The target is an exonuclease domain-containing protein from Mycobacteriaceae.

Target sequence: MTDIVFMDTETLGLDIDAPIWEFAAIRRSVETGKESRLHLFIDHSPDSWIASPDLPAEFIADYKRRYRILDSCTRELAADLISSFLDGRPHIIGAVPNFDTERISHQLLRPARIPDPWHYHLIDVENLVAGYLAARGELIPPPWKSDQLSAAVGVDPNDFGRHTAMGDVLWTRAQWDAVMGARA

Starting minibinder sequence: MTELERAMEEAGVSPEDRARTRPLRLRTWLVGLLPQDDGEPRLVVAVHRRTGAIIPASAVEISWR

All structures and binding outcomes described here were computed, and none was measured.

## Candidate 1: S63T

S63T was predicted to impair binding. The binder's Ser63, in strand 5, had paired backbone to backbone with target Arg37 and also hydrogen-bonded to that backbone through its side chain. Threonine keeps the hydroxyl but adds a methyl group. It could not be placed reliably in the model, so the cause remained uncertain, and serine stayed.

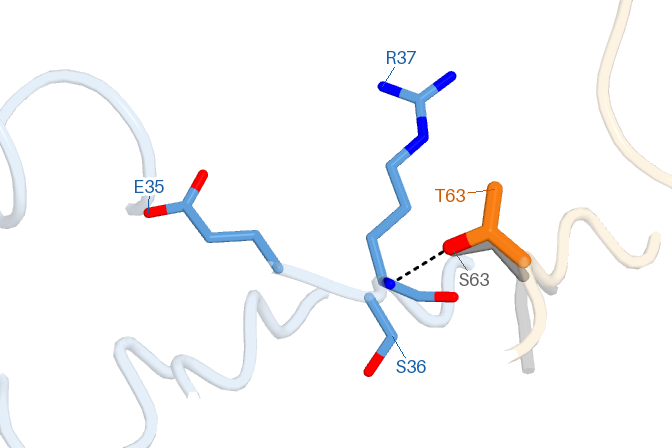
S63T is shown with the old side chain in gray, the new one in orange, and target Glu35, Ser36 and Arg37 in blue. The close-ups each come from a single predicted structure, whose polar contacts are dashed; the discussion ignores those that don't recur across predictions.

## Candidate 2: S58K

S58K produced a large predicted gain. In a binder loop, Ser58 had only grazed the target stretch from Leu70 to Cys73. Lysine hydrogen-bonded to the backbone of target Leu70 and Ser72 and lay against Asp71 and Ser72, probably because its long side chain could reach carbonyls that serine could not. The replacement was carried forward.

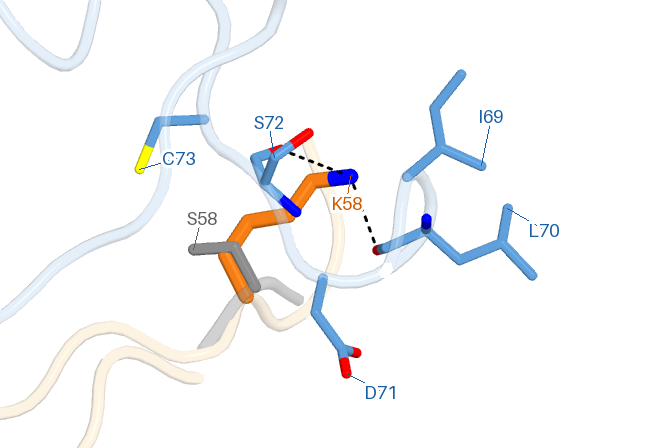
S58K is shown beside target Leu70, Asp71, Ser72 and Cys73.

## Candidate 3: I55E

With I55E, the modelled interaction got stronger. Ile55, in binder strand 4, had rested against target Leu77, whereas glutamate only brushed target Thr74. The binder's Lys58 also lost its hydrogen bond to target Leu70. These contacts did not explain the gain. Glu55 joined Lys58 in the best design so far.

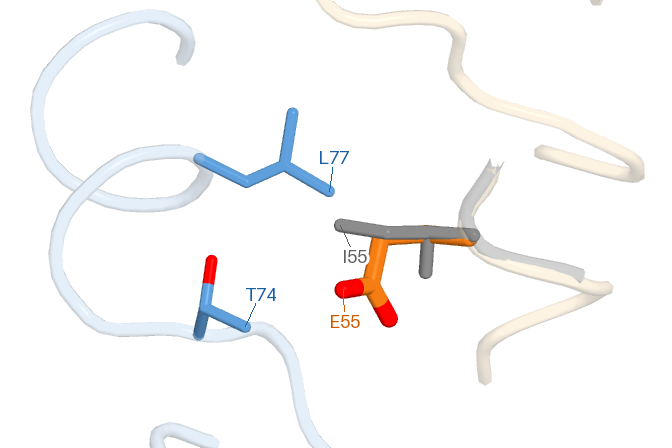
I55E is shown with target Thr74 and Leu77.

## Candidate 4: W29H

W29H improved the modelled interface and was kept. Trp29, in binder strand 2, had touched Leu77 and Asp80 on a target helix. Histidine retained the Leu77 contact and a backbone hydrogen bond to Asp80, while adding a side-chain hydrogen bond to Asp80 and contact with target Glu76. Elsewhere, binder Leu43 met target Leu81, and binder Glu55 hydrogen-bonded to target Thr74. The smaller, polar ring may have let the binder settle closer.

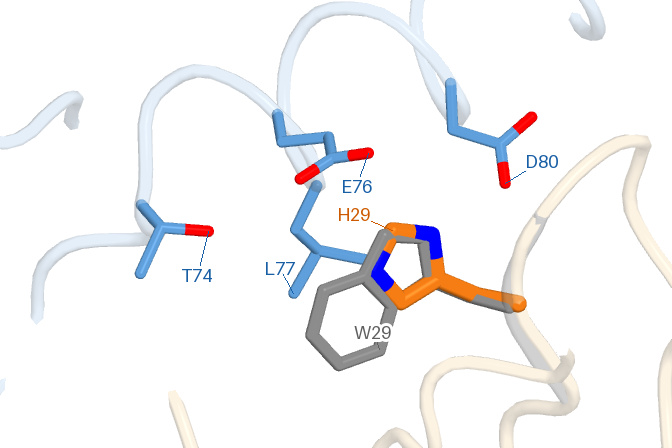
W29H appears alongside target Glu76, Leu77 and Asp80.

## Candidate 5: R65Q

R65Q left predicted binding about the same. The binder's terminal Arg65 had leaned on target Arg27, despite their like charges, and hydrogen-bonded to the backbone of target Asp87. Glutamine merely skimmed target Glu35 and Ser36. Relief from repulsion may have offset the lost contacts. Arg65 was retained.

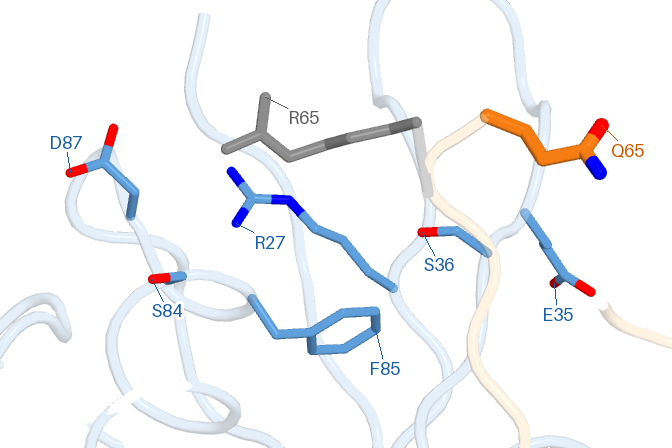
R65Q is shown with target Arg27, Glu35, Ser36 and Asp87.

## Candidate 6: L43S

The modelled interaction got weaker with L43S. Leu43, in binder strand 3, had made hydrophobic contact with target Leu81, but the short, polar serine found no lasting partner. Binder Lys58 also lost its hold on target Ser72 and Cys73. New contacts from binder Val60 to target His39 and Phe41 apparently did not compensate, and leucine stayed.

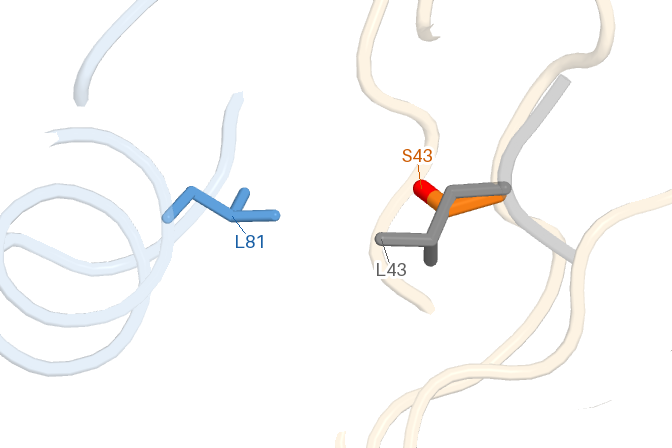
L43S is shown with target Leu81.

## Candidate 7: L26F

L26F brought a large predicted loss and was dropped. The binder's loop residue Leu26 had nestled against target Asp80 and Leu81. Phenylalanine instead met Leu81 and Ser84, farther along that helix, and binder Leu43 lost contact with Leu81. The rigid ring may have disturbed packing shared by the two binder leucines.

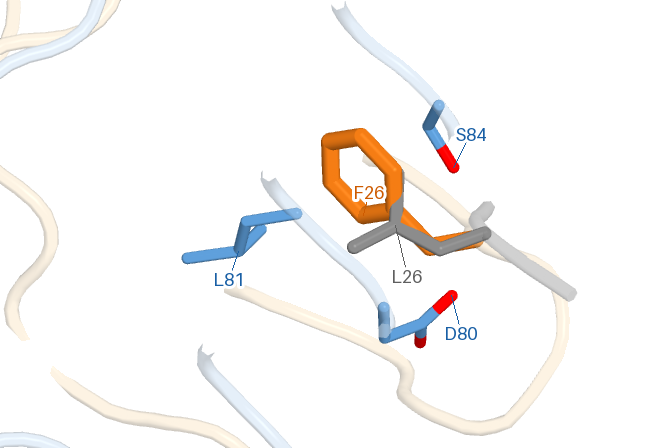
L26F appears beside target Asp80, Leu81 and Ser84.

## Candidate 8: A59I

The modelled interface deteriorated with A59I, so alanine stayed. At this binder loop position, both residues touched target Phe41 and Asp71 and paired with the Asp71 backbone. Binder Arg65 even gained a salt bridge to target Asp87. The contacts left the loss unexplained, although isoleucine's branching next to the backbone might have strained the loop.

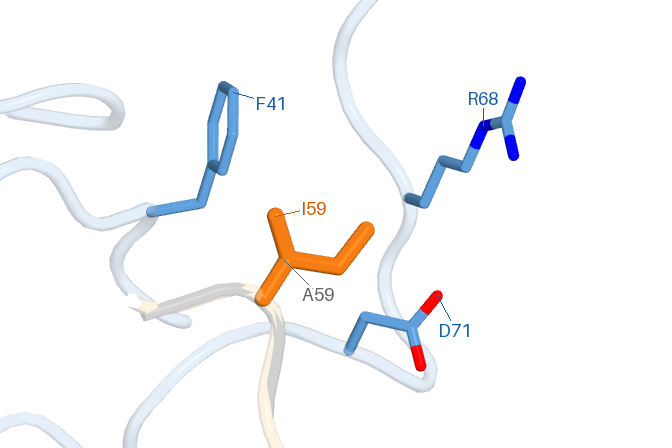
A59I is shown with target Phe41, Arg68 and Asp71.

## Candidate 9: A46L

A46L made the modelled interaction much weaker. Both side chains touched target Leu77 from binder strand 3, but with leucine, binder His29 lost its hydrogen bonds to target Asp80 and its contact with Glu76. The extra bulk probably displaced His29 from the helix, showing how a replacement can act through a neighbor. Ala46 remained.

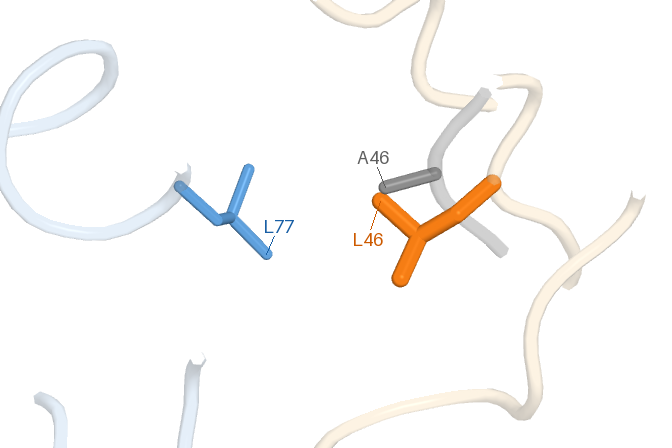
A46L is shown next to target Leu77.

## Candidate 10: A59H

Predicted binding was essentially unchanged by A59H, which was not adopted. Histidine preserved alanine's contacts with target Phe41 and Asp71, including the backbone pairing. Tolerance of this larger residue suggested that isoleucine's problem in the same binder loop had been shape more than size.

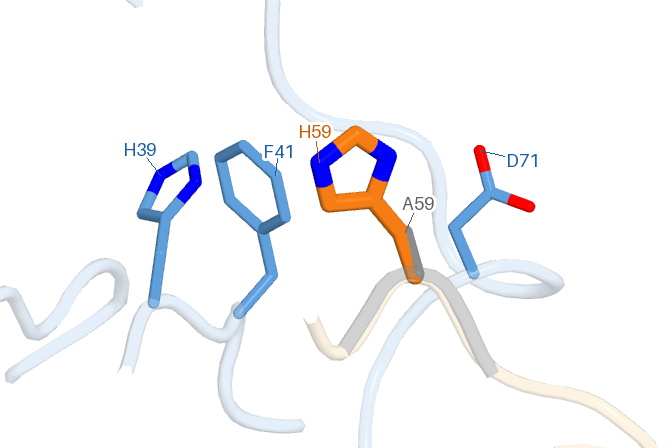
A59H appears with target His39, Phe41 and Asp71.

## Candidate 11: E55D

E55D was predicted to impair binding severely. Like glutamate, aspartate hydrogen-bonded to the backbone and side chain of target Thr74 and touched Leu77. However, binder Lys58 lost its hydrogen bond to target Ser72 and its packing against Ser72 and Cys73. Reaching Thr74 with a shorter side chain may have pulled the adjoining binder loop out of place. Glu55 was kept.

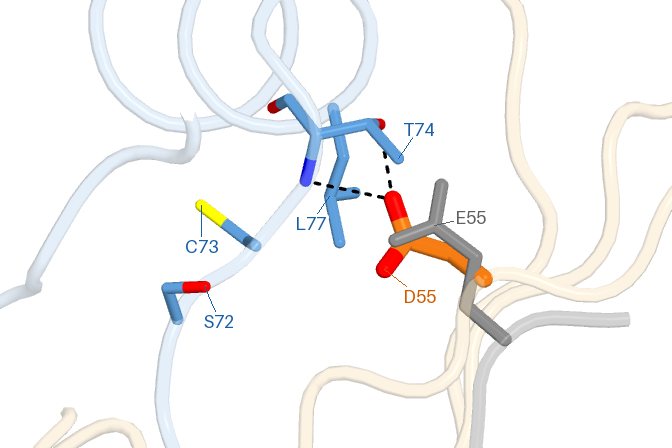
E55D is shown with target Ser72, Cys73, Thr74 and Leu77.

## Candidate 12: E61K

E61K gave a predicted loss and was set aside. In binder strand 5, glutamate and lysine both paired with target His39 through the backbone. The charge reversal may have mattered over a longer range, but the direct contacts offered no explanation.

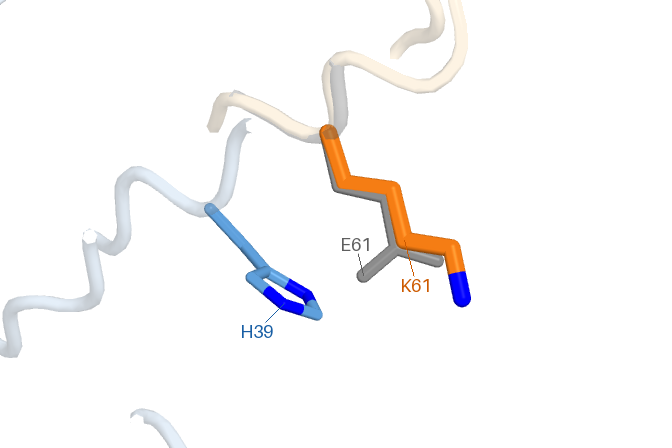
E61K is shown beside target His39.

## Candidate 13: V60D

With V60D, the modelled interface deteriorated sharply. Val60, in binder strand 5, had sat against target Leu40 and Leu81. Aspartate gave up both for contact and backbone pairing with target His39, and lay near the similarly charged target Asp71. Binder Ala59 also lost target Phe41. Lost hydrophobic packing and charge repulsion probably both contributed, and valine stayed.

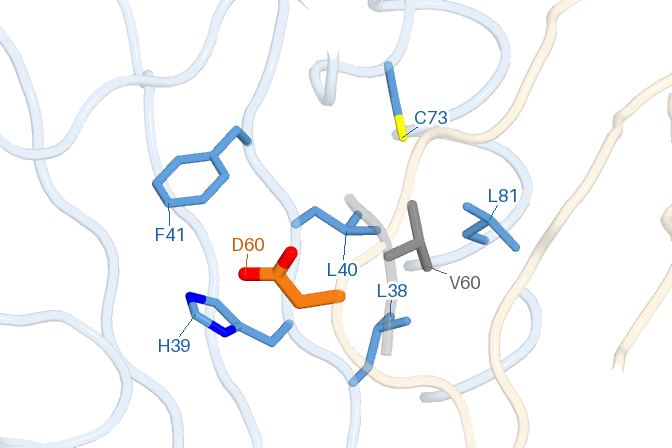
V60D appears among target His39, Leu40, Phe41 and Leu81.

## Candidate 14: E55W

E55W led to a large predicted loss and was discarded. Tryptophan still touched target Thr74 but lacked glutamate's hydrogen bonds to it and the contact with target Leu77. Taken with the isoleucine and aspartate results, this suggested that the position needed both glutamate's polar tip and its reach.

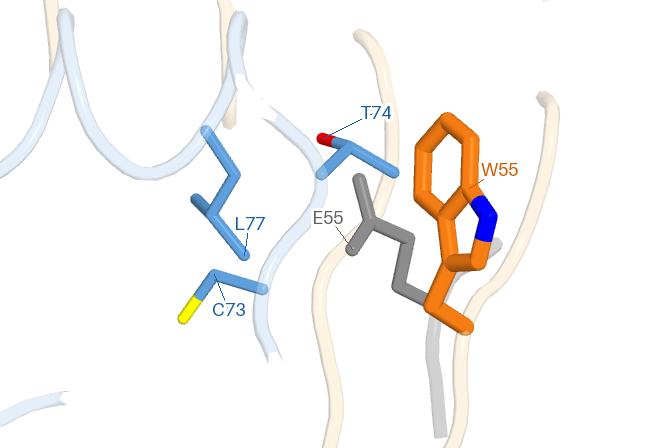
E55W is shown with target Cys73, Thr74 and Leu77.

## Candidate 15: L43M

L43M weakened the modelled interaction, so leucine remained. Methionine touched target Leu77 in place of Leu81. Since serine had also lost Leu81, the position seemed to reward contact with that particular residue, which hydrophobic character alone did not guarantee.

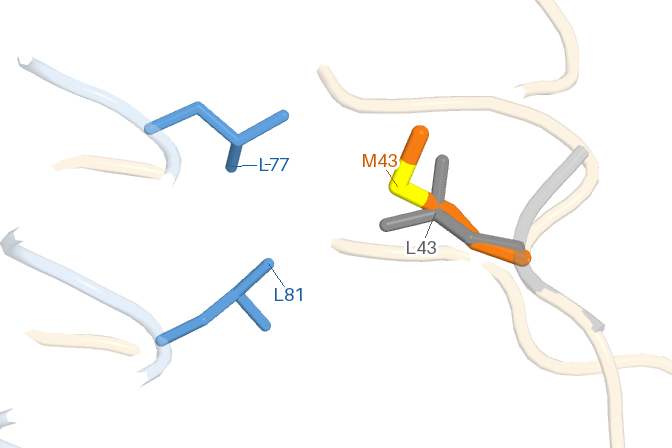
L43M is shown with target Leu77 and Leu81.

## Candidate 16: I62S

I62S was predicted to impair binding and was not kept. Ile62, in binder strand 5, had lain against target Leu38, while serine made only glancing contact with Arg37 and Leu38. The small hydroxyl side chain probably left this hydrophobic spot poorly covered.

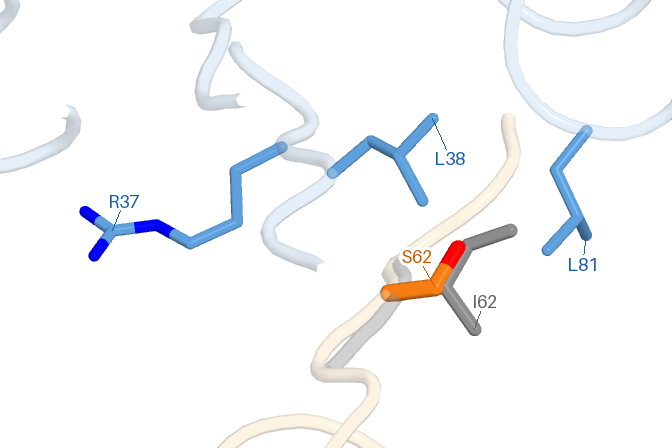
I62S appears beside target Arg37, Leu38 and Leu81.

## Candidate 17: H29R

The modelled interaction became far weaker with H29R. Arginine formed a salt bridge with target Glu76 and kept the backbone hydrogen bond to Asp80, but lacked histidine's side-chain bond to Asp80. Binder His48 also lost its hydrogen bond to Glu76, and binder Ser63 its contact with target Ser36. The new charge pair apparently could not repay those losses, and His29 stayed.

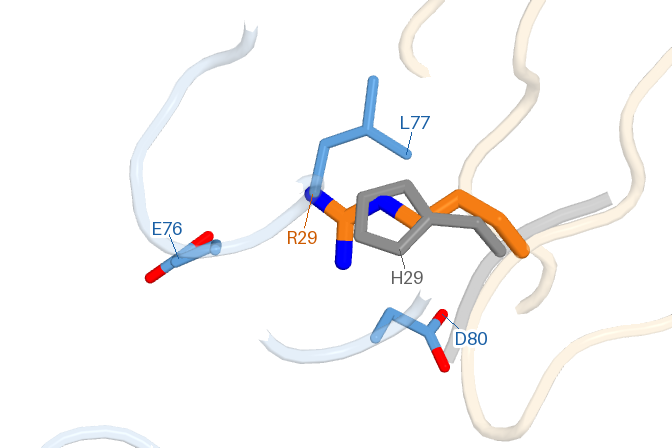
H29R is shown with target Glu76, Leu77 and Asp80.

## Candidate 18: I62Q

I62Q resulted in a predicted loss, so isoleucine was retained. Glutamine still reached target Leu38, so contact alone did not account for the difference. With serine also disfavored, the likely preference was for a nonpolar surface against that leucine.

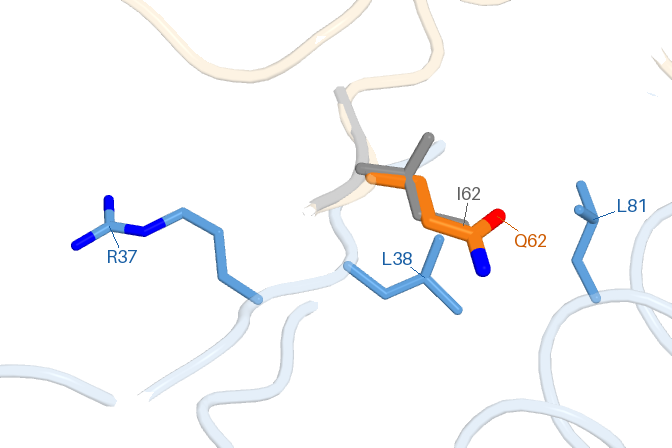
I62Q is shown with target Arg37, Leu38 and Leu81.

## The best design and what the predictions favored

Candidate 4 was the best design overall. It carried S58K, I55E and W29H, with a confidently modelled interface and a large predicted gain over the start.

Final sequence: MTELERAMEEAGVSPEDRARTRPLRLRTHLVGLLPQDDGEPRLVVAVHRRTGAIEPAKAVEISWR

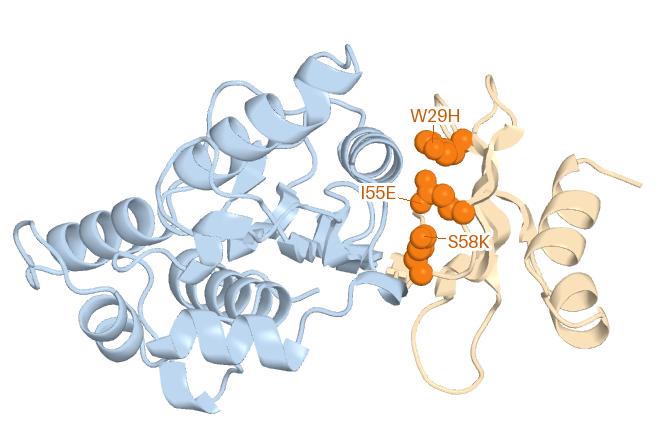
The whole final complex shows the target in pale blue, the binder in pale orange, and side chains that differ from the start as orange spheres.

The predictions favored a binder whose strand 5 paired with the backbone of target Arg37 and His39, with hydrophobic Val60 and Ile62 covering target Leu40, Leu81 and Leu38. Against the target helix, they favored binder leucines at 26 and 43 on target Leu81, a small alanine at 46 on target Leu77, and a compact hydrogen-bonding histidine at 29 facing target Asp80. Along the preceding target loop, long polar side chains did best, with binder Glu55 reaching target Thr74 and binder Lys58 reaching the backbone of target Ser72.

The predictions argued against extra bulk at binder positions 26 and 46, polar residues at 60 and 62, serine or methionine at 43, arginine at 29, and a shorter or aromatic side chain at 55. Isoleucine at 59, lysine at 61 and threonine at 63 were also disfavored, for less clear reasons.